Substitutions in a minibinder against NADH-quinone oxidoreductase subunit C

The target is NADH-quinone oxidoreductase subunit C from Actinomycetota.

Target sequence: MTAVRPGTNPMPVEAVAERLAADFADDLSDVRVQEPDTVVARLAPERLKDAARRLKAHPEVGYETLNFIAGVDHVTYFECVYHLYSWKTNTWLELHVRLPRQAPRVETVTDVWPAADWHEREAWDMVGIEFTGHPDLRRILLKDDFIGHPLRKDYVDLPENHPHV

Starting binder: SQDEVLQELIKTYLEFRKILYKAIKTKDPEEKKKLIKKLKKLVEKTEKLLKEFKKYVKKSSPRFKKMDEPQANNFDMMLLYLKRYVEQ

Predicted structure:
């Protein structure tokens, strides 16, 4: 019972899910495993920033890397899906944050994961989700004078959307 | 032209995002596999379009490069992220 070799015995994804459910009980809900290596959970938008900081800094099941953010229009509400990776556990965490369609606003996580800068701008550009506190929230793929958000379910592509085309 | 390549890049990205959403939501493993194959083909198309777009950026006057180079960098990051998703 002496020494365990480092780096070859990662925590099973089920154990990661149990630890996250326990340590983030006030933040995460519906915590589940999606085989083979993903934990899926829901998170209220008002809890996102504090949970994100704790998720990144957690000593055993920390999520150091943001892979991407998907902004999604579900017709009656918007959703931000955060895809996180932990090199400590070799697991993915998929966070689902629901936003009201009429006020699609959530705090930026650019101060937690710098990669969020690009992805939040993409979600703003395509879907119109506002990330409060983002240092430079403007279109990133469409031209600056484009009108509307083309991945919204109610978007109709008209000449007026392209003022200089 | 540069604008035509840019519009095709955007169109290809929009298609990718629509298929990505379907792939995230589906619980049918065979449907998910088909959608991932479609996503991989869109990554290849994006690679080709981005190479062509960068040719136009390289030829831009110094004045216009100031605006075009950050846009090309944004698409480079886009492509990196698309590849990560389909390869997991």
């Amino acid at each position: 019972m002496t020494a365990v070799r480092p780096g070859t015995n990662p925590m099973p994804v089920e154990a990661v899910a149990e630890r996250l459910a326990a340590d983030f009980a006030d933040d995460l809900s519906d915590v589940r495993v999606q085989e083979p290596d993903t934990v899926v959970a829901r998170l209220a938008p008002e809890r996102l920033k504090d949970a994100a900081r704790r998720l990144k800094a957690h000593p055993e099941v920390g999520y150091e890397t943001l892979n991407f953010i998907a902004g999604v229009d579900h017709v009656t509400y918007f959703e931000c899906v955060y895809h996180l990776y932990s090199w400590k556990t070799n697991t993915w965490l998929e966070l689902h944050v629901r936003l009201p369609r009429q006020a699609p606003r959530v705090e930026t996580v650019t101060d937690v994961w710098p990669a969020a800068d690009w992805h939040e701008r993409e979600a703003w550009d395509m879907v119109g989700i506002e990330f409060t506190g983002h240092p430079d929230l403007r279109r990133i793929l469409l031209k600056d004078d484009f009108i509307g958000h083309p991945l919204r379910k109610d978007y109709v592509d008209l000449p007026e959307n392209h003022p200089h085309v | 032209s540069q604008d035509e390549v840019l519009q095709e890049l955007i169109k290809t990205y929009l298609e990718f995002r629509k298929i990505l959403y379907k792939a995230i939501k589906t619980k049918d493993p065979e449907e998910k596999k088909k959608l991932i194959k479609k996503l991989k083909k869109l990554v290849e198309k994006t690679e080709k379009l981005l190479k062509e777009f960068k040719k136009y950026v390289k030829k831009s006057s110094p004045r216009f490069k100031k605006m075009d180079e950050p846009q090309a960098n944004n698409f480079d990051m886009m492509l990196l992220y698309l590849k990560r998703y389909v390869e997991q």

All structures and outcomes here come from computation, not from measurement.

The first mutant combines Y13→K and R17→M in the binder's first helix. Y13 hydrogen-bonds to target E122 and lies against M126 and L141, while R17 makes a salt bridge to E122, touches L151 and hydrogen-bonds to the target's G71 backbone. The predicted outcome is a loss of binding. The mutant cannot be placed reliably, perhaps because both partners of E122 change at once. The starting design remains the template, the best design so far, on which each new mutant is built.

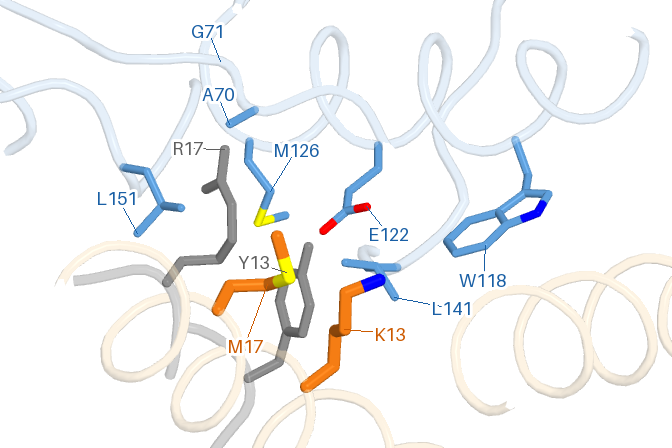
Y13→K and R17→M near target G71, E122 and L151, with old side chains gray, new ones orange and target residues blue. Here and below, any dashes link polar atoms that lie close in one sampled model; the text counts only contacts that most of the models share.

M77→R, in the third helix, replaces a methionine resting on target W118. The model suggests that this leaves affinity lower than before. It finds no dependable binding mode, and a likely reason is that a charged group covers the indole ring less well than methionine does. M77 stays.

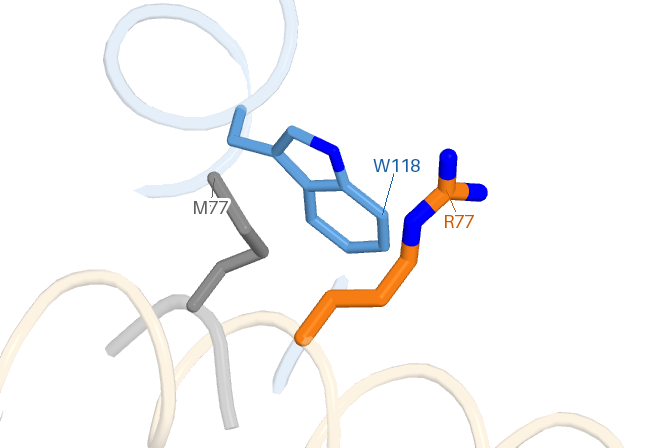
M77→R beside target W118.

M67→D and F75→M also fall in the third helix, where M67 has no lasting target contact and F75 leans on target L141. In this variant, the binder's predicted hold on the target is stronger. M75 still meets L141, and D67 finds no regular partner. Flexible methionine may fit the leucine better, but the contacts don't settle which substitution helps. Both enter the template.

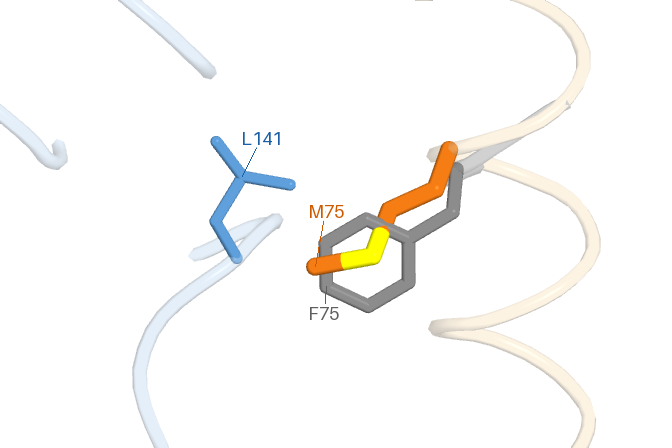
F75→M beside target L141.

I24→V shortens a first-helix residue touching target F68, and Y85→F takes the hydroxyl off a third-helix tyrosine lying against target F68 and H83. The computed outcome is a loss of binding. V24 no longer reaches the target consistently, and F85 keeps only F68, so thinner coverage of this aromatic patch may be responsible. Neither is kept.

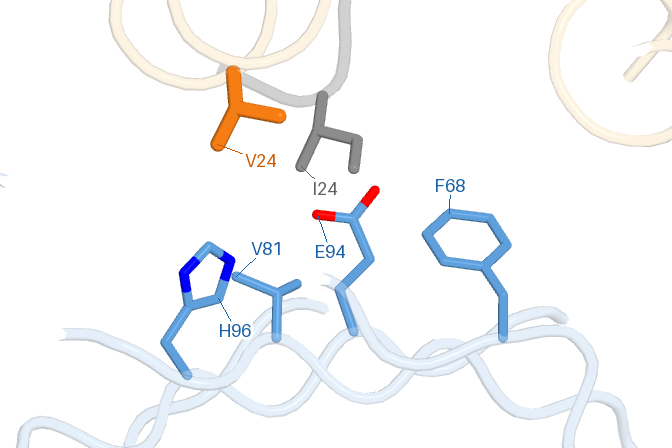
I24→V with target F68, V81, E94 and H96.

Next come F64→Y, at a third-helix position with no persistent contact, and M78→Q, at one that sits against target W118. The model puts affinity far lower than before and gives no trustworthy arrangement of the complex. A polar amide against tryptophan is the natural suspect, though Y64 could also disturb the binder's own fold. The template is unchanged.

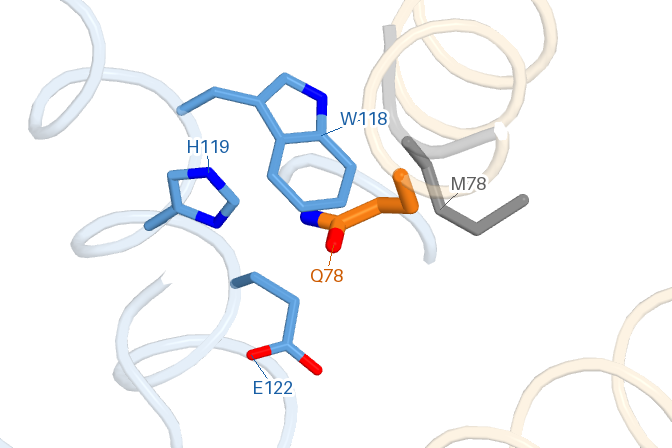
M78→Q, overlaid on the template's pose, with target W118, H119 and E122.

L14→K and R17→E alter adjacent turns of the first helix. L14 nestles against target P150 and L151, and R17 pairs with target E122. This variant's hold is predicted to be far weaker, and its position is uncertain. Lysine would bring charge onto a nonpolar patch, and glutamate would face another carboxylate. Either could be costly, and both are dropped.

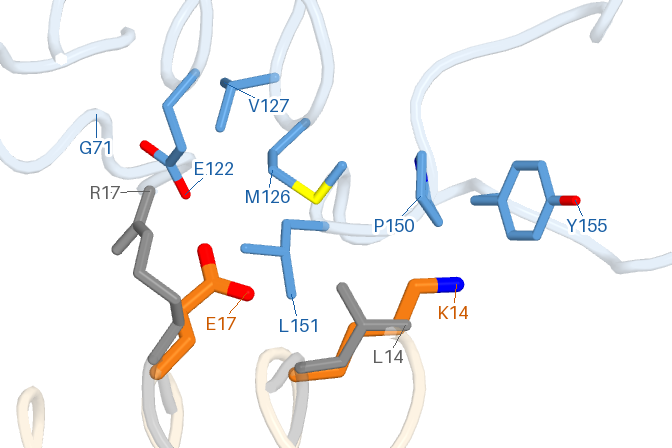
L14→K and R17→E, overlaid on the template's pose, with target E122, P150 and L151.

N73→D and L82→Y change two third-helix residues that have no stable contact with the target. The predicted outcome is a gain in binding. Y82 reaches target F68, and D73 grazes target W118. Elsewhere, binder Y21 gains a hydrogen bond to target E79, binder D68 forms a salt bridge with target K143, and binder I10 shifts from target L141 to L142. The added aromatic contact plausibly helps, though the substitutions aren't tested apart. Both join the template.

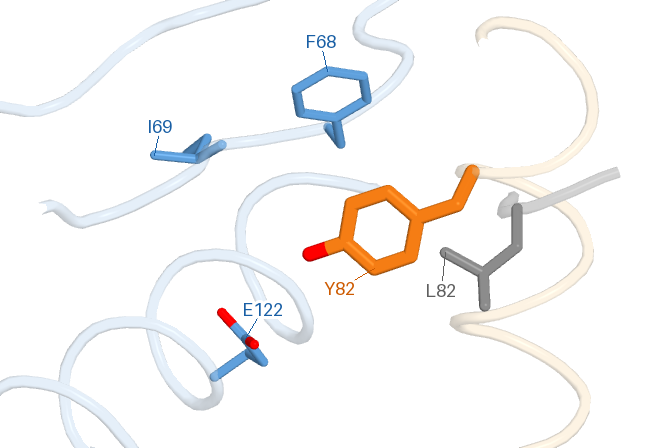
L82→Y with target F68, I69 and E122.

L20→F enlarges a first-helix residue already touching target F68, and E87→W replaces a third-helix glutamate that only brushes target M1. The model suggests much lower affinity, with no clear docking position. Phenylalanine may crowd a spot that leucine already fills, but the bulky tryptophan could share the blame. Neither goes forward.

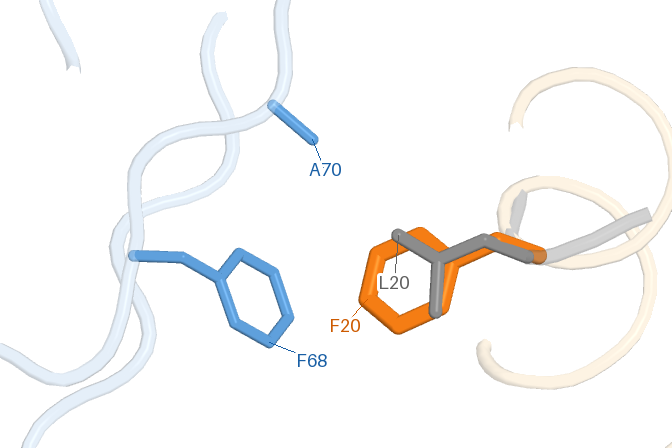
L20→F, overlaid on the template's pose, with target F68 and A70.

Q88→R changes the binder's C-terminal residue, which has no regular partner on the target. In this variant, the computed hold is stronger. R88 hydrogen-bonds to target T38 and lies against W92, and binder R84 now meets that tryptophan too. Arginine's reach and flat, hydrogen-donating tip probably suit a site offering both a polar partner and an aromatic ring. R88 becomes part of the template.

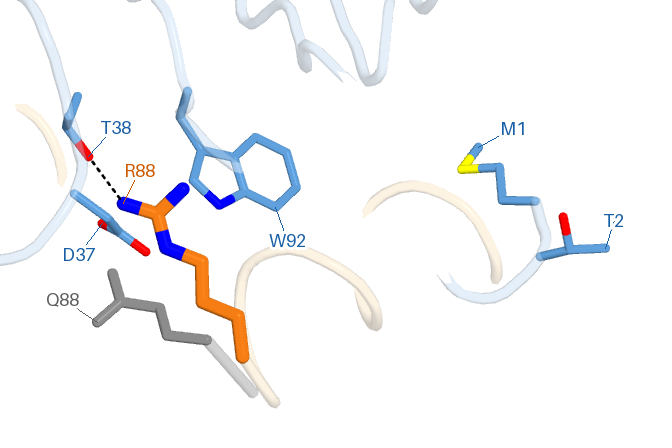
Q88→R with target D37, T38 and W92.

Y13→K now appears alone, removing the tyrosine that bonds to target E122 and covers M126 and L141. The predicted outcome is a large loss of binding, and the model cannot settle on a placement. Lysine could in principle pair with E122, but charge apparently cannot replace a ring and hydroxyl working together. Y13 stays.

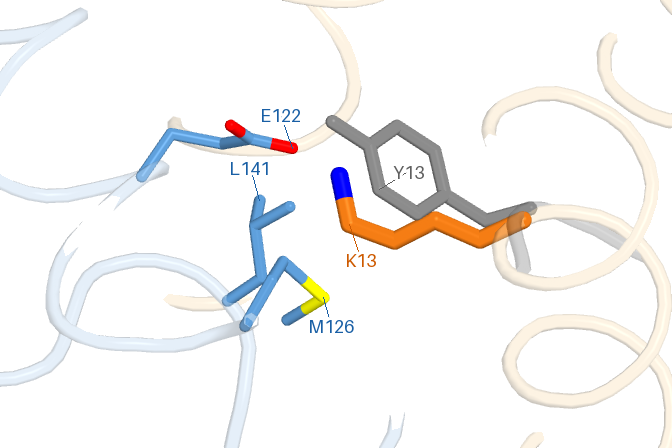
Y13→K, overlaid on the template's pose, with target E122, M126 and L141.

Y85→F is then paired with R88→Q. In the template, Y85 touches target F68 and H83, and R88 engages target T38 and W92. The model leaves affinity lower than before. F85 keeps both neighbors, while Q88 hydrogen-bonds to W92 but gives up the packing there and the bond to T38. Undoing the arginine probably explains at least part of the drop, and the template stands.

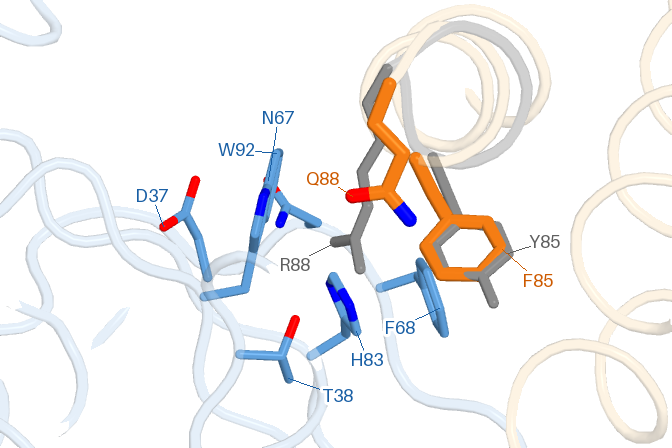
Y85→F and R88→Q with target T38, F68, H83 and W92.

K27→M replaces a binder loop lysine that sits near another positive charge, target R32. The predicted hold on the target is essentially unchanged. M27 rests against R32, while binder R84 loses contact with target W92. Any relief from repulsion may be offset, or simply small if water screens the charges. The template keeps K27.

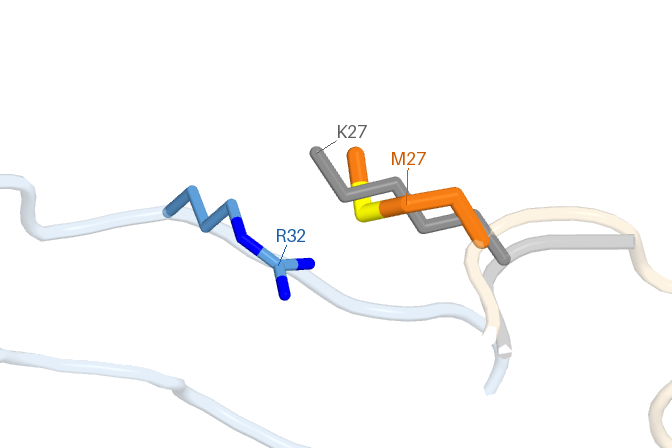
K27→M beside target R32.

R17→E and R88→Y replace two binder arginines, the first contacting target A70, G71, E122 and L151, the second target T38 and W92. The computed outcome is a large loss of binding, with no reliable complex to inspect. Repulsion between binder E17 and target E122 would fit both mutants carrying that glutamate, although Y88's share is unknown. Both arginines stay.

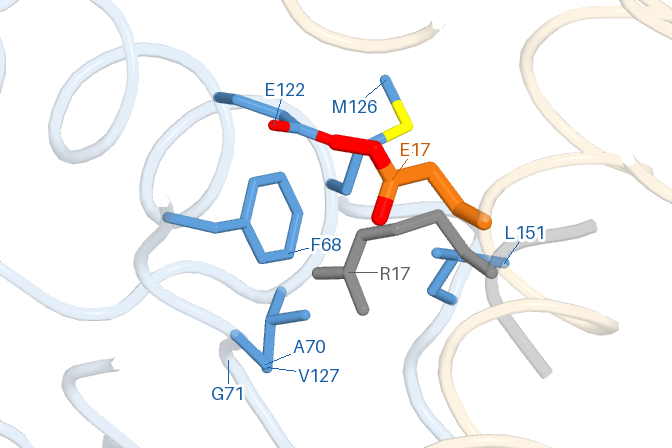
R17→E with target A70, G71, E122 and L151.

I24→V and Y85→F return on the current template, where I24 touches target F68 and Y85 touches target F68 and H83. The model again suggests lower affinity. This time V24 and F85 keep all those partners, so lost contacts cannot explain both results. The missing methyl or hydroxyl may matter in a subtler way. The pair is left out.

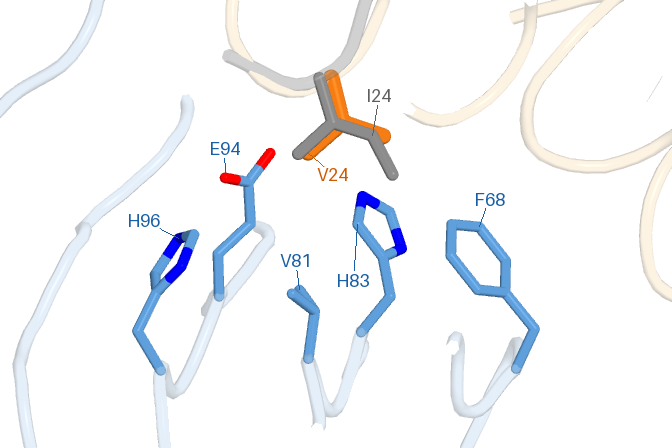
I24→V with target F68, V81 and H83.

D3→I changes a first-helix residue that just skims target V165, and R17→W replaces the arginine linking target E122 and the G71 backbone. This variant's modelled hold is far weaker. I3 makes no lasting contact. W17 fits against target A70, G71, E122 and L151 and even hydrogen-bonds to E122, but the salt bridge and backbone bond are gone. Binder I10 also loses target L142, and binder Y13 loses target M126, suggesting that the bulky, neutral ring unsettles its helix. Neither substitution is kept.

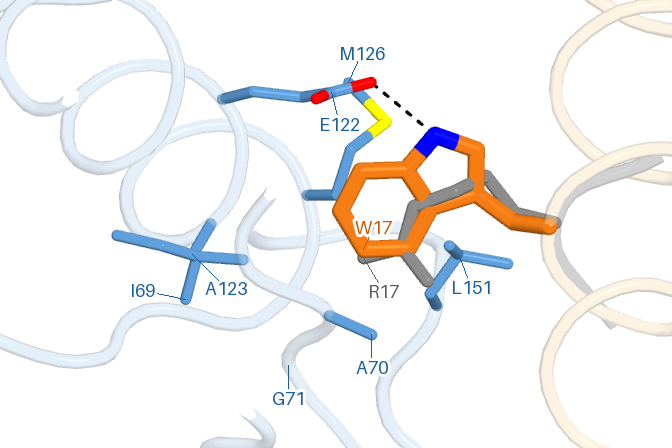
R17→W with target A70, G71, E122 and L151.

The best design overall carries M67→D, N73→D, F75→M, L82→Y and Q88→R, and is predicted to bind far better than the start.

Final binder: SQDEVLQELIKTYLEFRKILYKAIKTKDPEEKKKLIKKLKKLVEKTEKLLKEFKKYVKKSSPRFKKDDEPQADNMDMMLLYYKRYVER

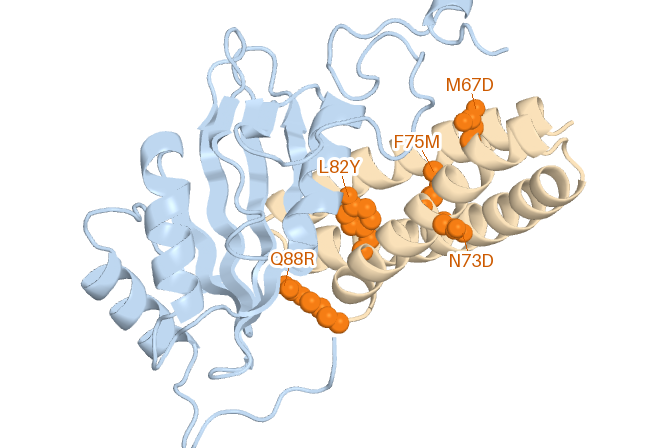
The final complex, with the target pale blue, the binder pale orange and side chains that differ from the start as orange spheres.

For this target, the predictions favor a first helix that meets target E122 with tyrosine at 13 and arginine at 17, flanked by leucine at 14 against target P150 and L151. The evidence is cleanest for Y13, since R17 and L14 only change alongside other residues. On the third helix, they favor methionines at 75, 77 and 78 to cover target L141 and W118. Target F68 is best served by binder L20, I24, Y82 and Y85, and arginine at 88 extends the interface to target T38 and W92.

The predictions argue against lysine at 13 and arginine at 77. On the less direct evidence of paired substitutions, they also discourage an acidic or neutral residue at 17, charged or polar groups at 14 and 78, extra bulk at 20 and 87, and trimming the side chains at 24 and 85.